Mutating a nanobody against a bacterial arsenate reductase

The target was arsenate reductase from Pedobacter miscanthi: MFQTLNSIIEIKKNMKVFGMTTCVRTQKALEWFRHHEVAFVFHDIRKWGLSEHQIRDWDCKVGYRQFLNTHIQTWKNLYPKERAMTEHKEFALSLMHQKLALIKRPVIESNEVLMFGFDEQRYTAQFLKEESHNLNPSI

The starting nanobody, numbered sequentially rather than by an antibody scheme: QVQLQESGGGLVQPGGSLRLSCAASGSISTILNTGWYRQPPGKQREWVATISFLGSTIYADSVKGRFAISRDNAKNTVYLQMNDLKPEDTAVYYCNADIIYGESWGQGTQVTVSS

Predicted starting complex, target first:
Amino acid sequence: MFQTLNSIIEIKKNMKVFGMTTCVRTQKALEWFRHHEVAFVFHDIRKWGLSEHQIRDWDCKVGYRQFLNTHIQTWKNLYPKERAMTEHKEFALSLMHQKLALIKRPVIESNEVLMFGFDEQRYTAQFLKEESHNLNPSI
Amino acid sequence: QVQLQESGGGLVQPGGSLRLSCAASGSISTILNTGWYRQPPGKQREWVATISFLGSTIYADSVKGRFAISRDNAKNTVYLQMNDLKPEDTAVYYCNADIIYGESWGQGTQVTVSS
Repeated sequence: MFQTLNSIIEIKKNMKVFGMTTCVRTQKALEWFRHHEVAFVFHDIRKWGLSEHQIRDWDCKVGYRQFLNTHIQTWKNLYPKERAMTEHKEFALSLMHQKLALIKRPVIESNEVLMFGFDEQRYTAQFLKEESHNLNPSI
Repeated sequence: QVQLQESGGGLVQPGGSLRLSCAASGSISTILNTGWYRQPPGKQREWVATISFLGSTIYADSVKGRFAISRDNAKNTVYLQMNDLKPEDTAVYYCNADIIYGESWGQGTQVTVSS
């Protein structure tokens, strides 16, 4: 039996980071968020898994092609017929539920945000809002 | 690297209380979650409670209302207060931490609830 940490935690922004601490991109994101003091709850998908409902919810929001990772060895090790079958949504969602490694990591989710992978420019734009300044260049 | 050291286990009568401690050392700023697991005799290890680096807590249903997890940041120590102990709480209790670069486990501390 597994419970997700993010189903119970009340944090002001309710941001969740899903990933694996053995994943380099997850590590980079966690370092970035800790360094910039962004509040989050970490969900280790190896420990806690992901429900099929959660994966379908992401598909409804952005479409599964945004988070199916076809650039990793787990994808390359699939039989050619299996890879071809991922053109069908229901097969792709089921396969990602069976093989969580096929999901792009980390997943950054809040009420306002759903992002996949580490992207420092997107993180900066989303989480490090600068105050407006009247910056006039001197002559 | 994070090292975890449990203490506070022992023999207690049913209905009694114990407080377990998990002292963390090393790269403690990399800790994301700290939790307790237990392994009853002859059974698989099961999750008990977790506290996030922000202080949020979550409990397994079997211990909710009886156990409380807390953290003392000055001592880098996580506690598990166990009240109203029952024979089925008998287990080796392990501290675990999720860290940015992996995870760490303590060595375990024995809790025995017996008349």

Every structure and binding outcome here is a prediction, with no experimental measurement behind it.

The first mutant was I28→V/F53→W. The nanobody's I28, in CDR1, had no stable contact with the target, while F53, in CDR2, lay against the target's R34 and F40. Basically, the pair pushed predicted binding upward, and this mutant became the current lead. V28 stayed out of contact. W53 kept the packing and added a hydrogen bond to the backbone of F40, though the nanobody's I58 lost its contact with the target's I8. Tryptophan offers both a broad ring and an NH donor, which may explain the gain, but the two mutations were not tested separately.

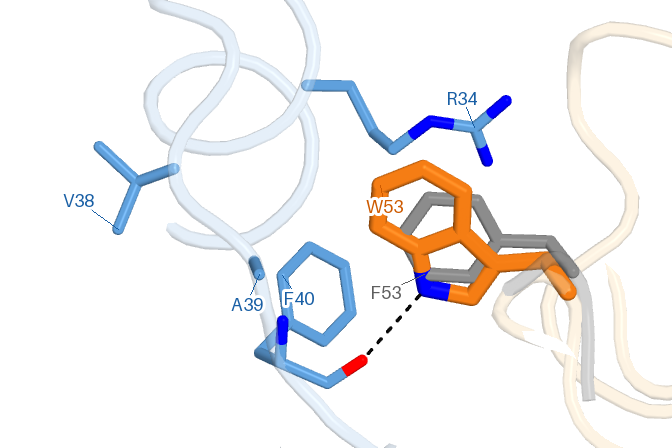
F53→W beside the target's R34, V38, A39 and F40, with the old side chain in gray, the new one in orange and target residues in blue. The close-ups each come from a single predicted structure, whose polar contacts are dashed; the discussion ignores those that don't recur across predictions.

Next came N33→L/I100→L. N33, in CDR1, hydrogen-bonded to the backbone of the target's F42, and I100, in CDR3, rested on the target's helical Q27 and L30. The model said the pair greatly weakened the interface, and it was dropped. No reliable pose emerged. A leucine side chain cannot make asparagine's hydrogen bond, which is one plausible cause, though the altered shape at position 100 could also have mattered.

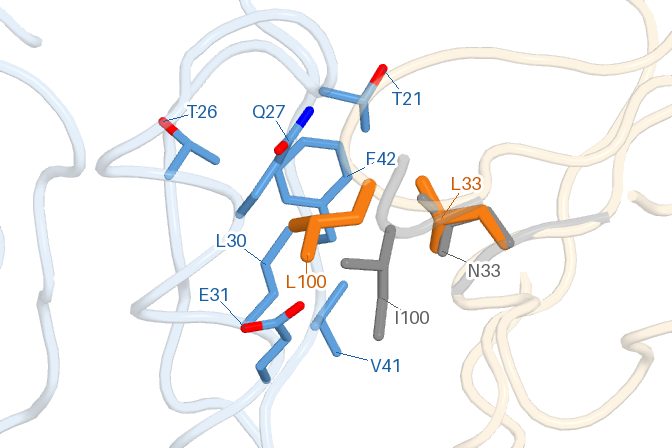
N33→L/I100→L laid onto the earlier design's pose, near the target's Q27, L30, E31, V41 and F42.

W53→Q/D98→Q replaced the tryptophan lying on the target's R34 and F40, along with a CDR3 aspartate that formed a salt bridge to the target's K47 while sitting near the like-charged D44. This was likely a large setback, and the lead stayed as it was. The model could not place the mutant with confidence. Any relief from repulsion by D44 apparently failed to make up for losing an aromatic ring and a salt bridge together.

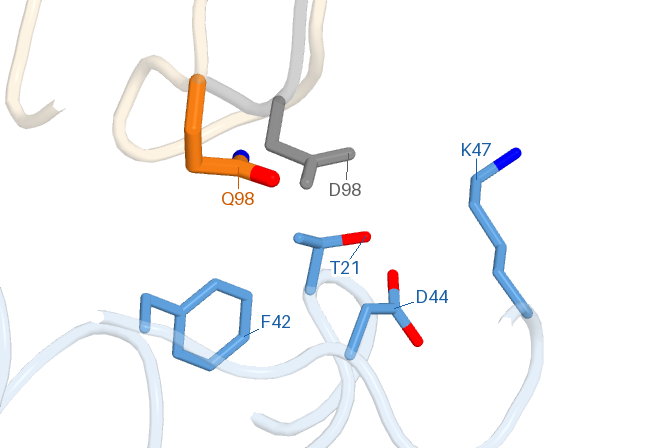
D98→Q with the target's T21, F42, D44 and K47.

L32→V changed a single CDR1 residue, one that nestled against the target's L30, F40 and F42. With the current lead as the baseline, it lowered predicted affinity sharply and was not kept. V32 still met both phenylalanines but no longer reached L30, and new packing between the nanobody's D98 and F42 did not compensate. Valine is one carbon shorter than leucine and probably left this hydrophobic patch underfilled.

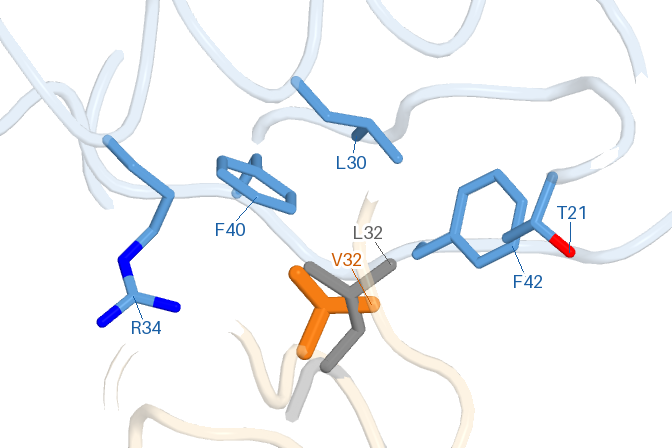
L32→V with the target's T21, L30, R34, F40 and F42.

W53→Q was then tried alone, again replacing the ring that covered the target's R34 and F40 and bonded to the F40 backbone. In short, it moved modelled binding downward, and W53 stayed. Q53 hydrogen-bonded to R34, and the neighboring L54 picked up the target's V41, but the tryptophan's packing and backbone bond were gone. A polar link seems a poor substitute for a broad ring here. The drop was smaller than with W53→Q/D98→Q, suggesting that D98→Q had done harm of its own.

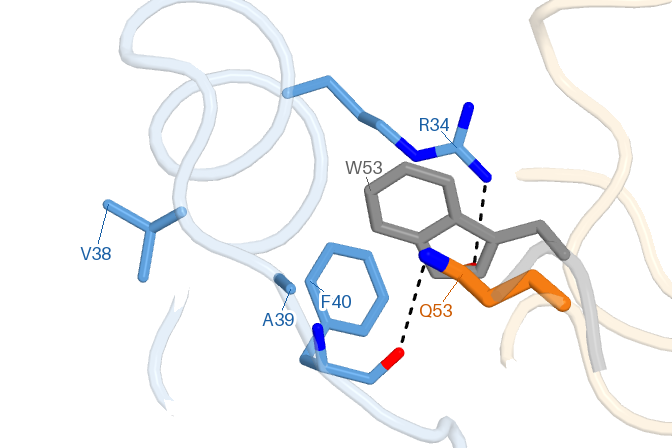
W53→Q with the target's R34, V38, A39 and F40.

I99→T altered a CDR3 residue that only grazed the target's T21. According to the model, it strengthened the interface, and the mutant became the current lead. T99 touched T21 just as lightly, and the differences appeared elsewhere. The nanobody's L32 gained packing on R34 and its framework residue Y37 gained a hydrogen bond to K47, while its G102 lost a backbone bond to T21. The loop may have settled differently, but the residue's own contacts do not explain the gain.

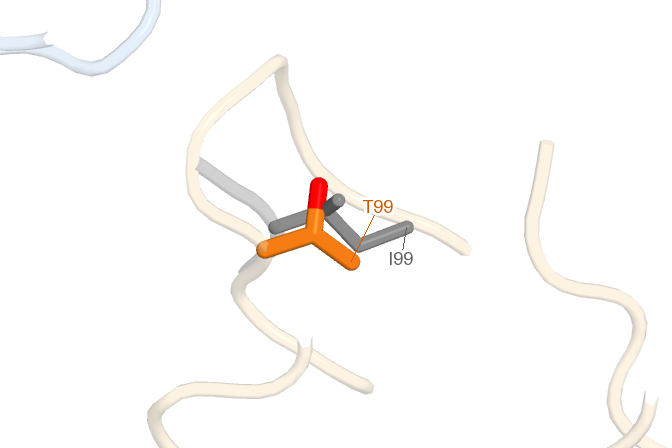
I99→T, with no target residue close enough to be drawn.

In S29→G/E103→L, the CDR1 serine had been bonding to the target's R34 through its backbone, and the CDR3 glutamate had formed a salt bridge with the target's K47. The pair was likely a major step back and was discarded. G29 preserved the backbone bond, but L103 merely brushed D44 and K47. Losing the charge pair is the most visible explanation, although glycine may also have loosened CDR1.

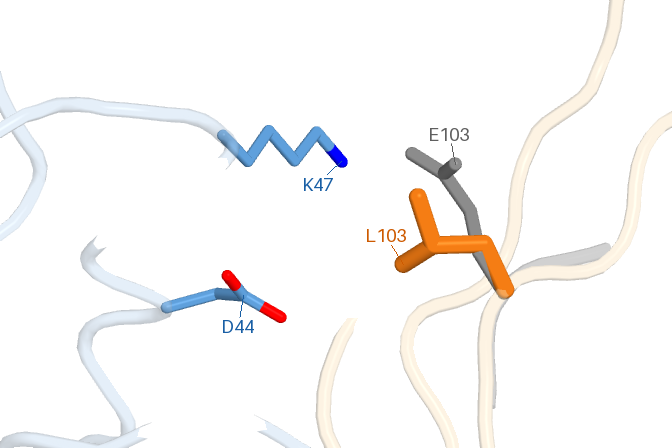
E103→L with the target's D44 and K47.

I31→T/L54→I paired a CDR1 position whose backbone bonded to the target's R34 with a CDR2 leucine lying on the target's A39 and F40. Against the current lead, it raised predicted affinity, and both mutations were carried forward. T31 kept the backbone bond. I54 now rested on N14, A39 and V41, while the nanobody's L32 gave up its contact with R34. Isoleucine branches closer to the backbone and may fit this stretch of target strand better, but T31 could share the credit.

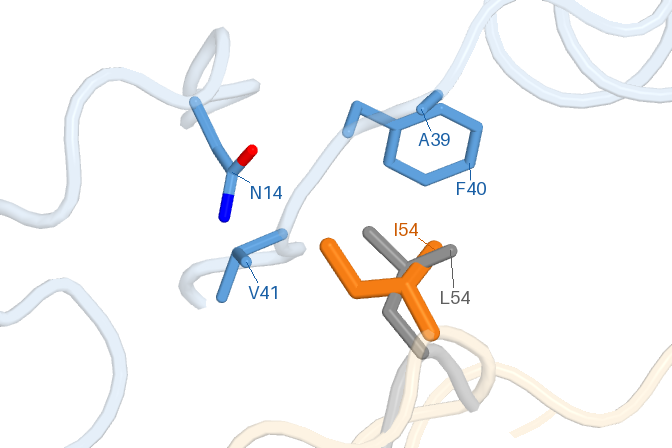
L54→I with the target's N14, A39, F40 and V41.

N33→F/I54→L swapped the asparagine bonded to the target's F42 backbone and reversed the recent change at the position touching N14, A39 and V41. Put simply, it sent predicted binding far downward, leaving the lead unchanged. There was no trustworthy pose to inspect. Earlier leads had docked with L54, so suspicion falls more on F33, which is bulky and, like the leucine tried there before, has no side-chain group for that hydrogen bond.

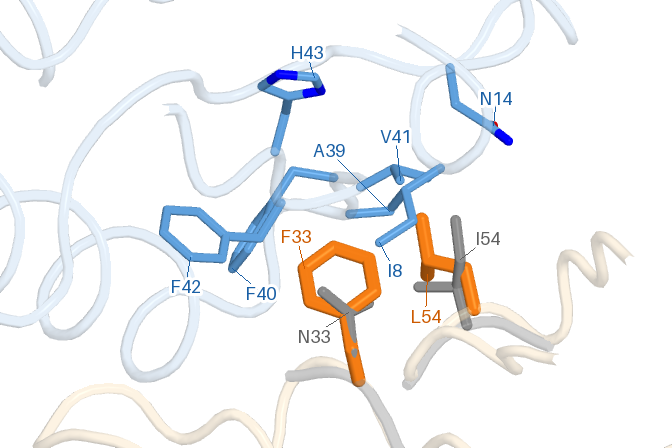
N33→F/I54→L laid onto the earlier design's pose, near the target's N14, A39, F40, V41 and F42.

S52→G/G102→P involved two residues at the margins: S52, in CDR2, skimmed the target's V41, and G102, in CDR3, skimmed its T21. The model reported a much weaker interface, and neither mutation was kept. Both positions ended up without stable target contact. Such light touches hardly account for so large a drop. Glycine frees a backbone and proline restricts one, so either could have disturbed the shape of its loop.

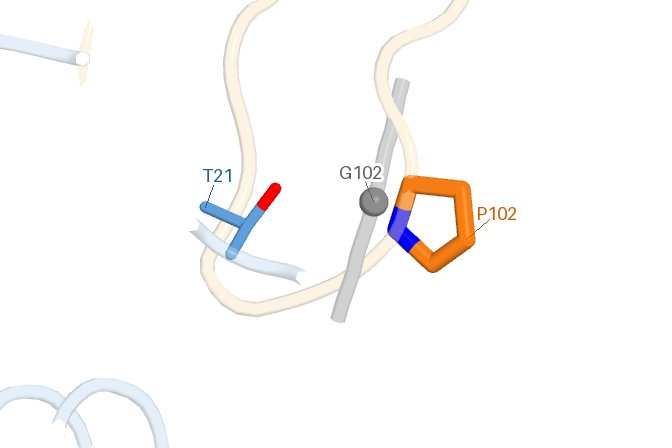
G102→P with the target's T21.

T30→E/G102→Q put longer polar side chains on a CDR1 residue just touching the target's R34 and on the glycine near its T21. It was likely a severe setback and was set aside. The model found no convincing pose. A glutamate near an arginine might look attractive, but the target's acidic E31 lies on the same helix, and position 102 may need glycine's flexibility. Either effect could have contributed.

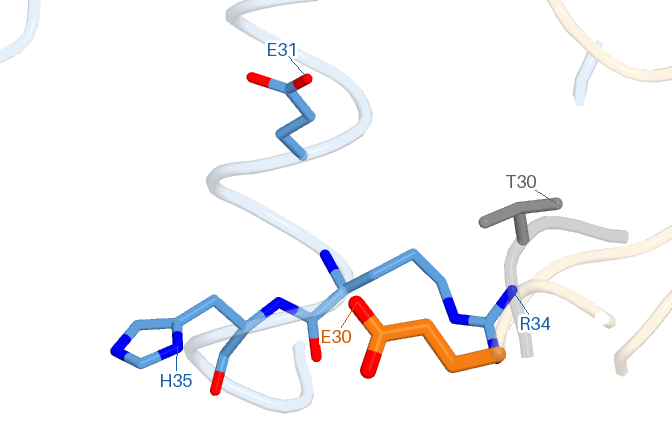
T30→E laid onto the earlier design's pose, near the target's E31, R34 and H35.

S56→R/I100→D introduced two charges. S56, in CDR2, had only faint contact with the target's N14 and V41, whereas I100 sat firmly on its Q27, L30 and E31. Relative to the current lead, computed affinity fell steeply, and the lead held. Again no dependable pose was found. Aspartate would put a negative charge against hydrophobic L30 and beside acidic E31, a plausible mismatch, though the bulky arginine cannot be ruled out.

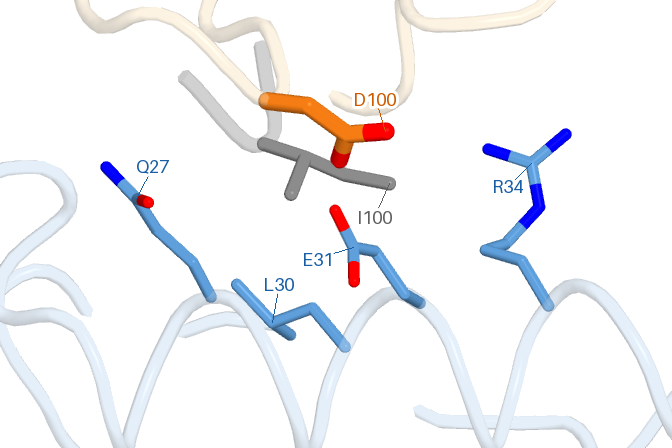
I100→D laid onto the earlier design's pose, near the target's Q27, L30, E31 and R34.

S56→T added a methyl group to the same serine at the edge of the target's N14 and V41. Basically, it moved predicted binding nowhere, and the lead kept S56. T56 brushed the same residues just as faintly, so the extra methyl apparently found nothing to grip or collide with.

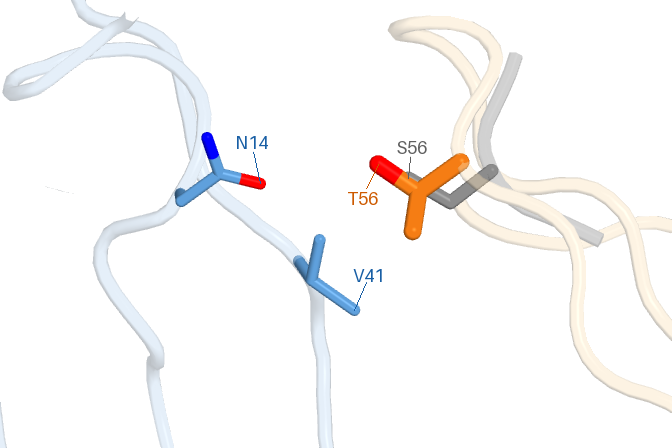
S56→T with the target's N14 and V41.

S52→G/I54→L combined two CDR2 mutations seen before, at the serine grazing the target's V41 and the isoleucine on its N14, A39 and V41. The model said this weakened the interface considerably, and it was not adopted. G52 made no lasting contact, L54 held only A39, and the nanobody's Y37 lost its bond to K47. The shrunken contact fits a preference for isoleucine at 54. Both mutants containing S52→G fared very poorly, hinting that serine supports the loop, but it was never changed alone.

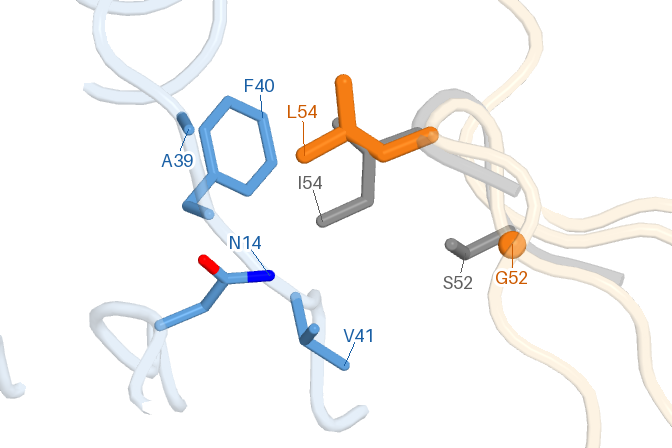
S52→G/I54→L with the target's N14, A39, F40 and V41.

L32→I/S52→N revisited the leucine on the target's L30, F40 and F42, together with the serine beside its V41. This was likely a setback, so the lead remained. I32 kept the phenylalanines but missed L30, just as valine had. N52 still only skimmed V41, and the nanobody's I54 lost its hold on that residue. Since isoleucine is the same size as leucine, reaching L30 seems to depend on shape, although N52 may have caused part of the drop.

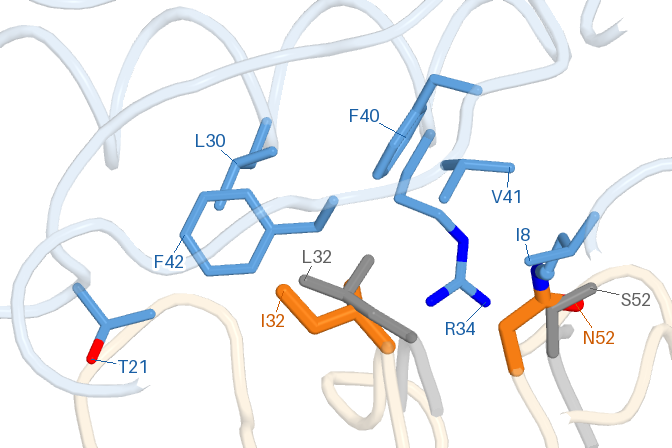
L32→I/S52→N with the target's I8, T21, L30, R34, F40, V41 and F42.

T50→V/Y101→S changed a CDR2 threonine in slight contact with the target's I8, plus a CDR3 tyrosine that lay on the target's Q27 and E31 and hydrogen-bonded to E31. Compared with the current lead, it lowered predicted affinity and was dropped. V50 gained packing on the target's W48, and the nanobody's L32 regained R34, but S101 only brushed T21 and Q27. Serine's hydroxyl is probably too close to the backbone to stand in for tyrosine's, and that loss may have outweighed the new packing.

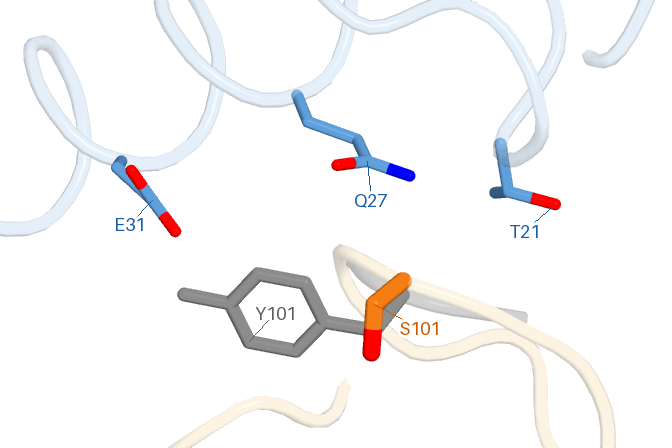
Y101→S with the target's T21, Q27 and E31.

T30→D placed an acid, this time with no accompanying mutation, at the position lightly touching the target's R34. In short, it drove modelled binding a long way down, and T30 stayed. D30 formed no salt bridge or other stable contact, and the pose shifted. The nanobody lost the T31 backbone bond to R34, the Y37 bond to K47 and the Y101 packing on Q27. Together with the T30→E mutant, this suggests that negative charge here unsettles how CDR1 sits, despite the nearby arginine.

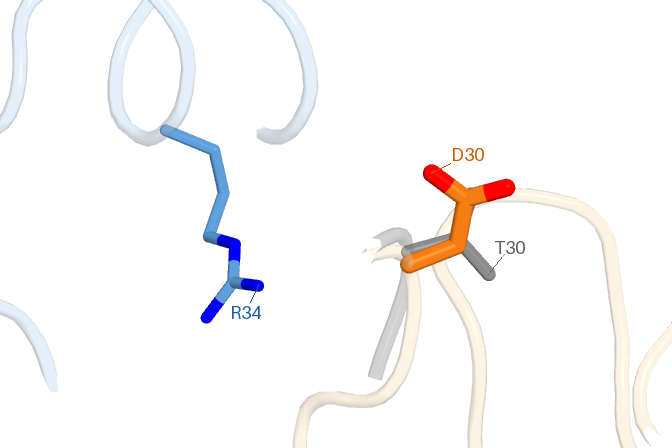
T30→D with the target's R34.

Y101→L replaced only the tyrosine that leaned on the target's Q27 and E31 and bonded to the latter. By the model's account, it weakened the interface, and it was not kept. L101 made just glancing contact with T21, Q27 and E31. Neither a small hydroxyl nor a hydrophobic side chain had matched tyrosine, so this site probably rewards a flat ring and a far-reaching donor together.

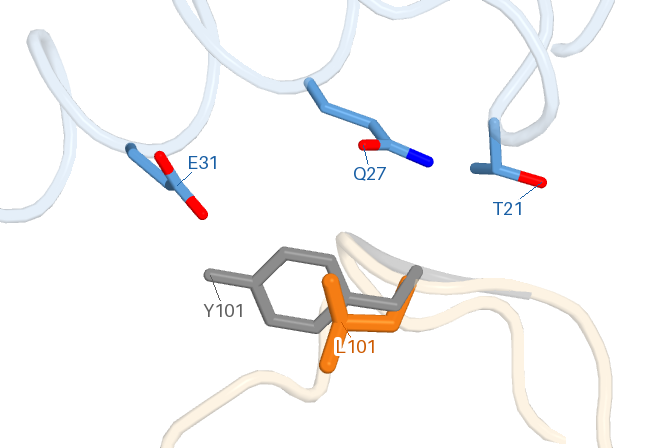
Y101→L with the target's T21, Q27 and E31.

The best design overall was the lead established by I31→T/L54→I, which carried I28→V/I31→T/F53→W/L54→I/I99→T relative to the start. It was predicted to bind far better than the starting nanobody, with a confidently modelled interface.

Its sequence: QVQLQESGGGLVQPGGSLRLSCAASGSVSTTLNTGWYRQPPGKQREWVATISWIGSTIYADSVKGRFAISRDNAKNTVYLQMNDLKPEDTAVYYCNADTIYGESWGQGTQVTVSS

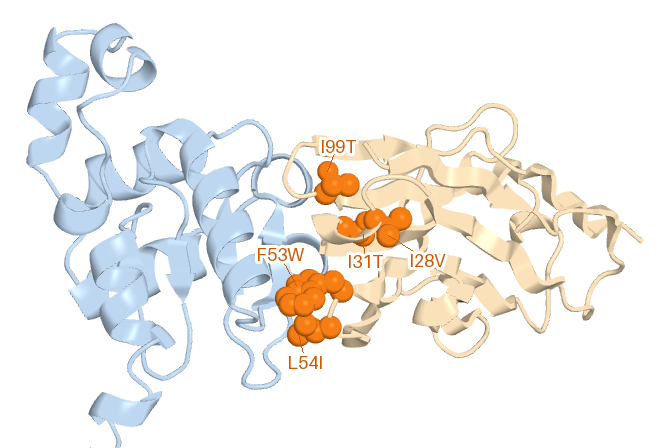
The final complex, with the target in pale blue, the nanobody in pale orange and side chains that differ from the start as orange spheres.

For this target, the predictions favor a binder that covers the hydrophobic patch of L30, F40 and F42 and bonds to the backbone beside it. On the nanobody, that means leucine at 32 for reach, tryptophan at 53 for packing and a bond to F40, and probably asparagine at 33 for the bond to F42. Isoleucine appears to suit position 54, against the target's N14, A39 and V41.

Along the target's helix, the predictions favor a hydrophobic isoleucine at binder position 100 and tyrosine at 101, with the backbones of 29 and 31 holding the target's R34. The target's K47 appears to want acidic partners at 98 and 103, supported by hydrogen bonds from the nanobody's Y37 and N96. Threonine was favored at 99 for less obvious reasons, and 56 accepted serine or threonine.

The clearest things to avoid, by these predictions, are an acid at binder position 30, valine at 32, and giving up the rings at 53 or 101. Paired mutations also caution, less firmly, against isoleucine at 32, hydrophobic residues at 33, an acid at 100, neutralizing 98 or 103, and replacing S52 or G102, even though those two hardly touch the target.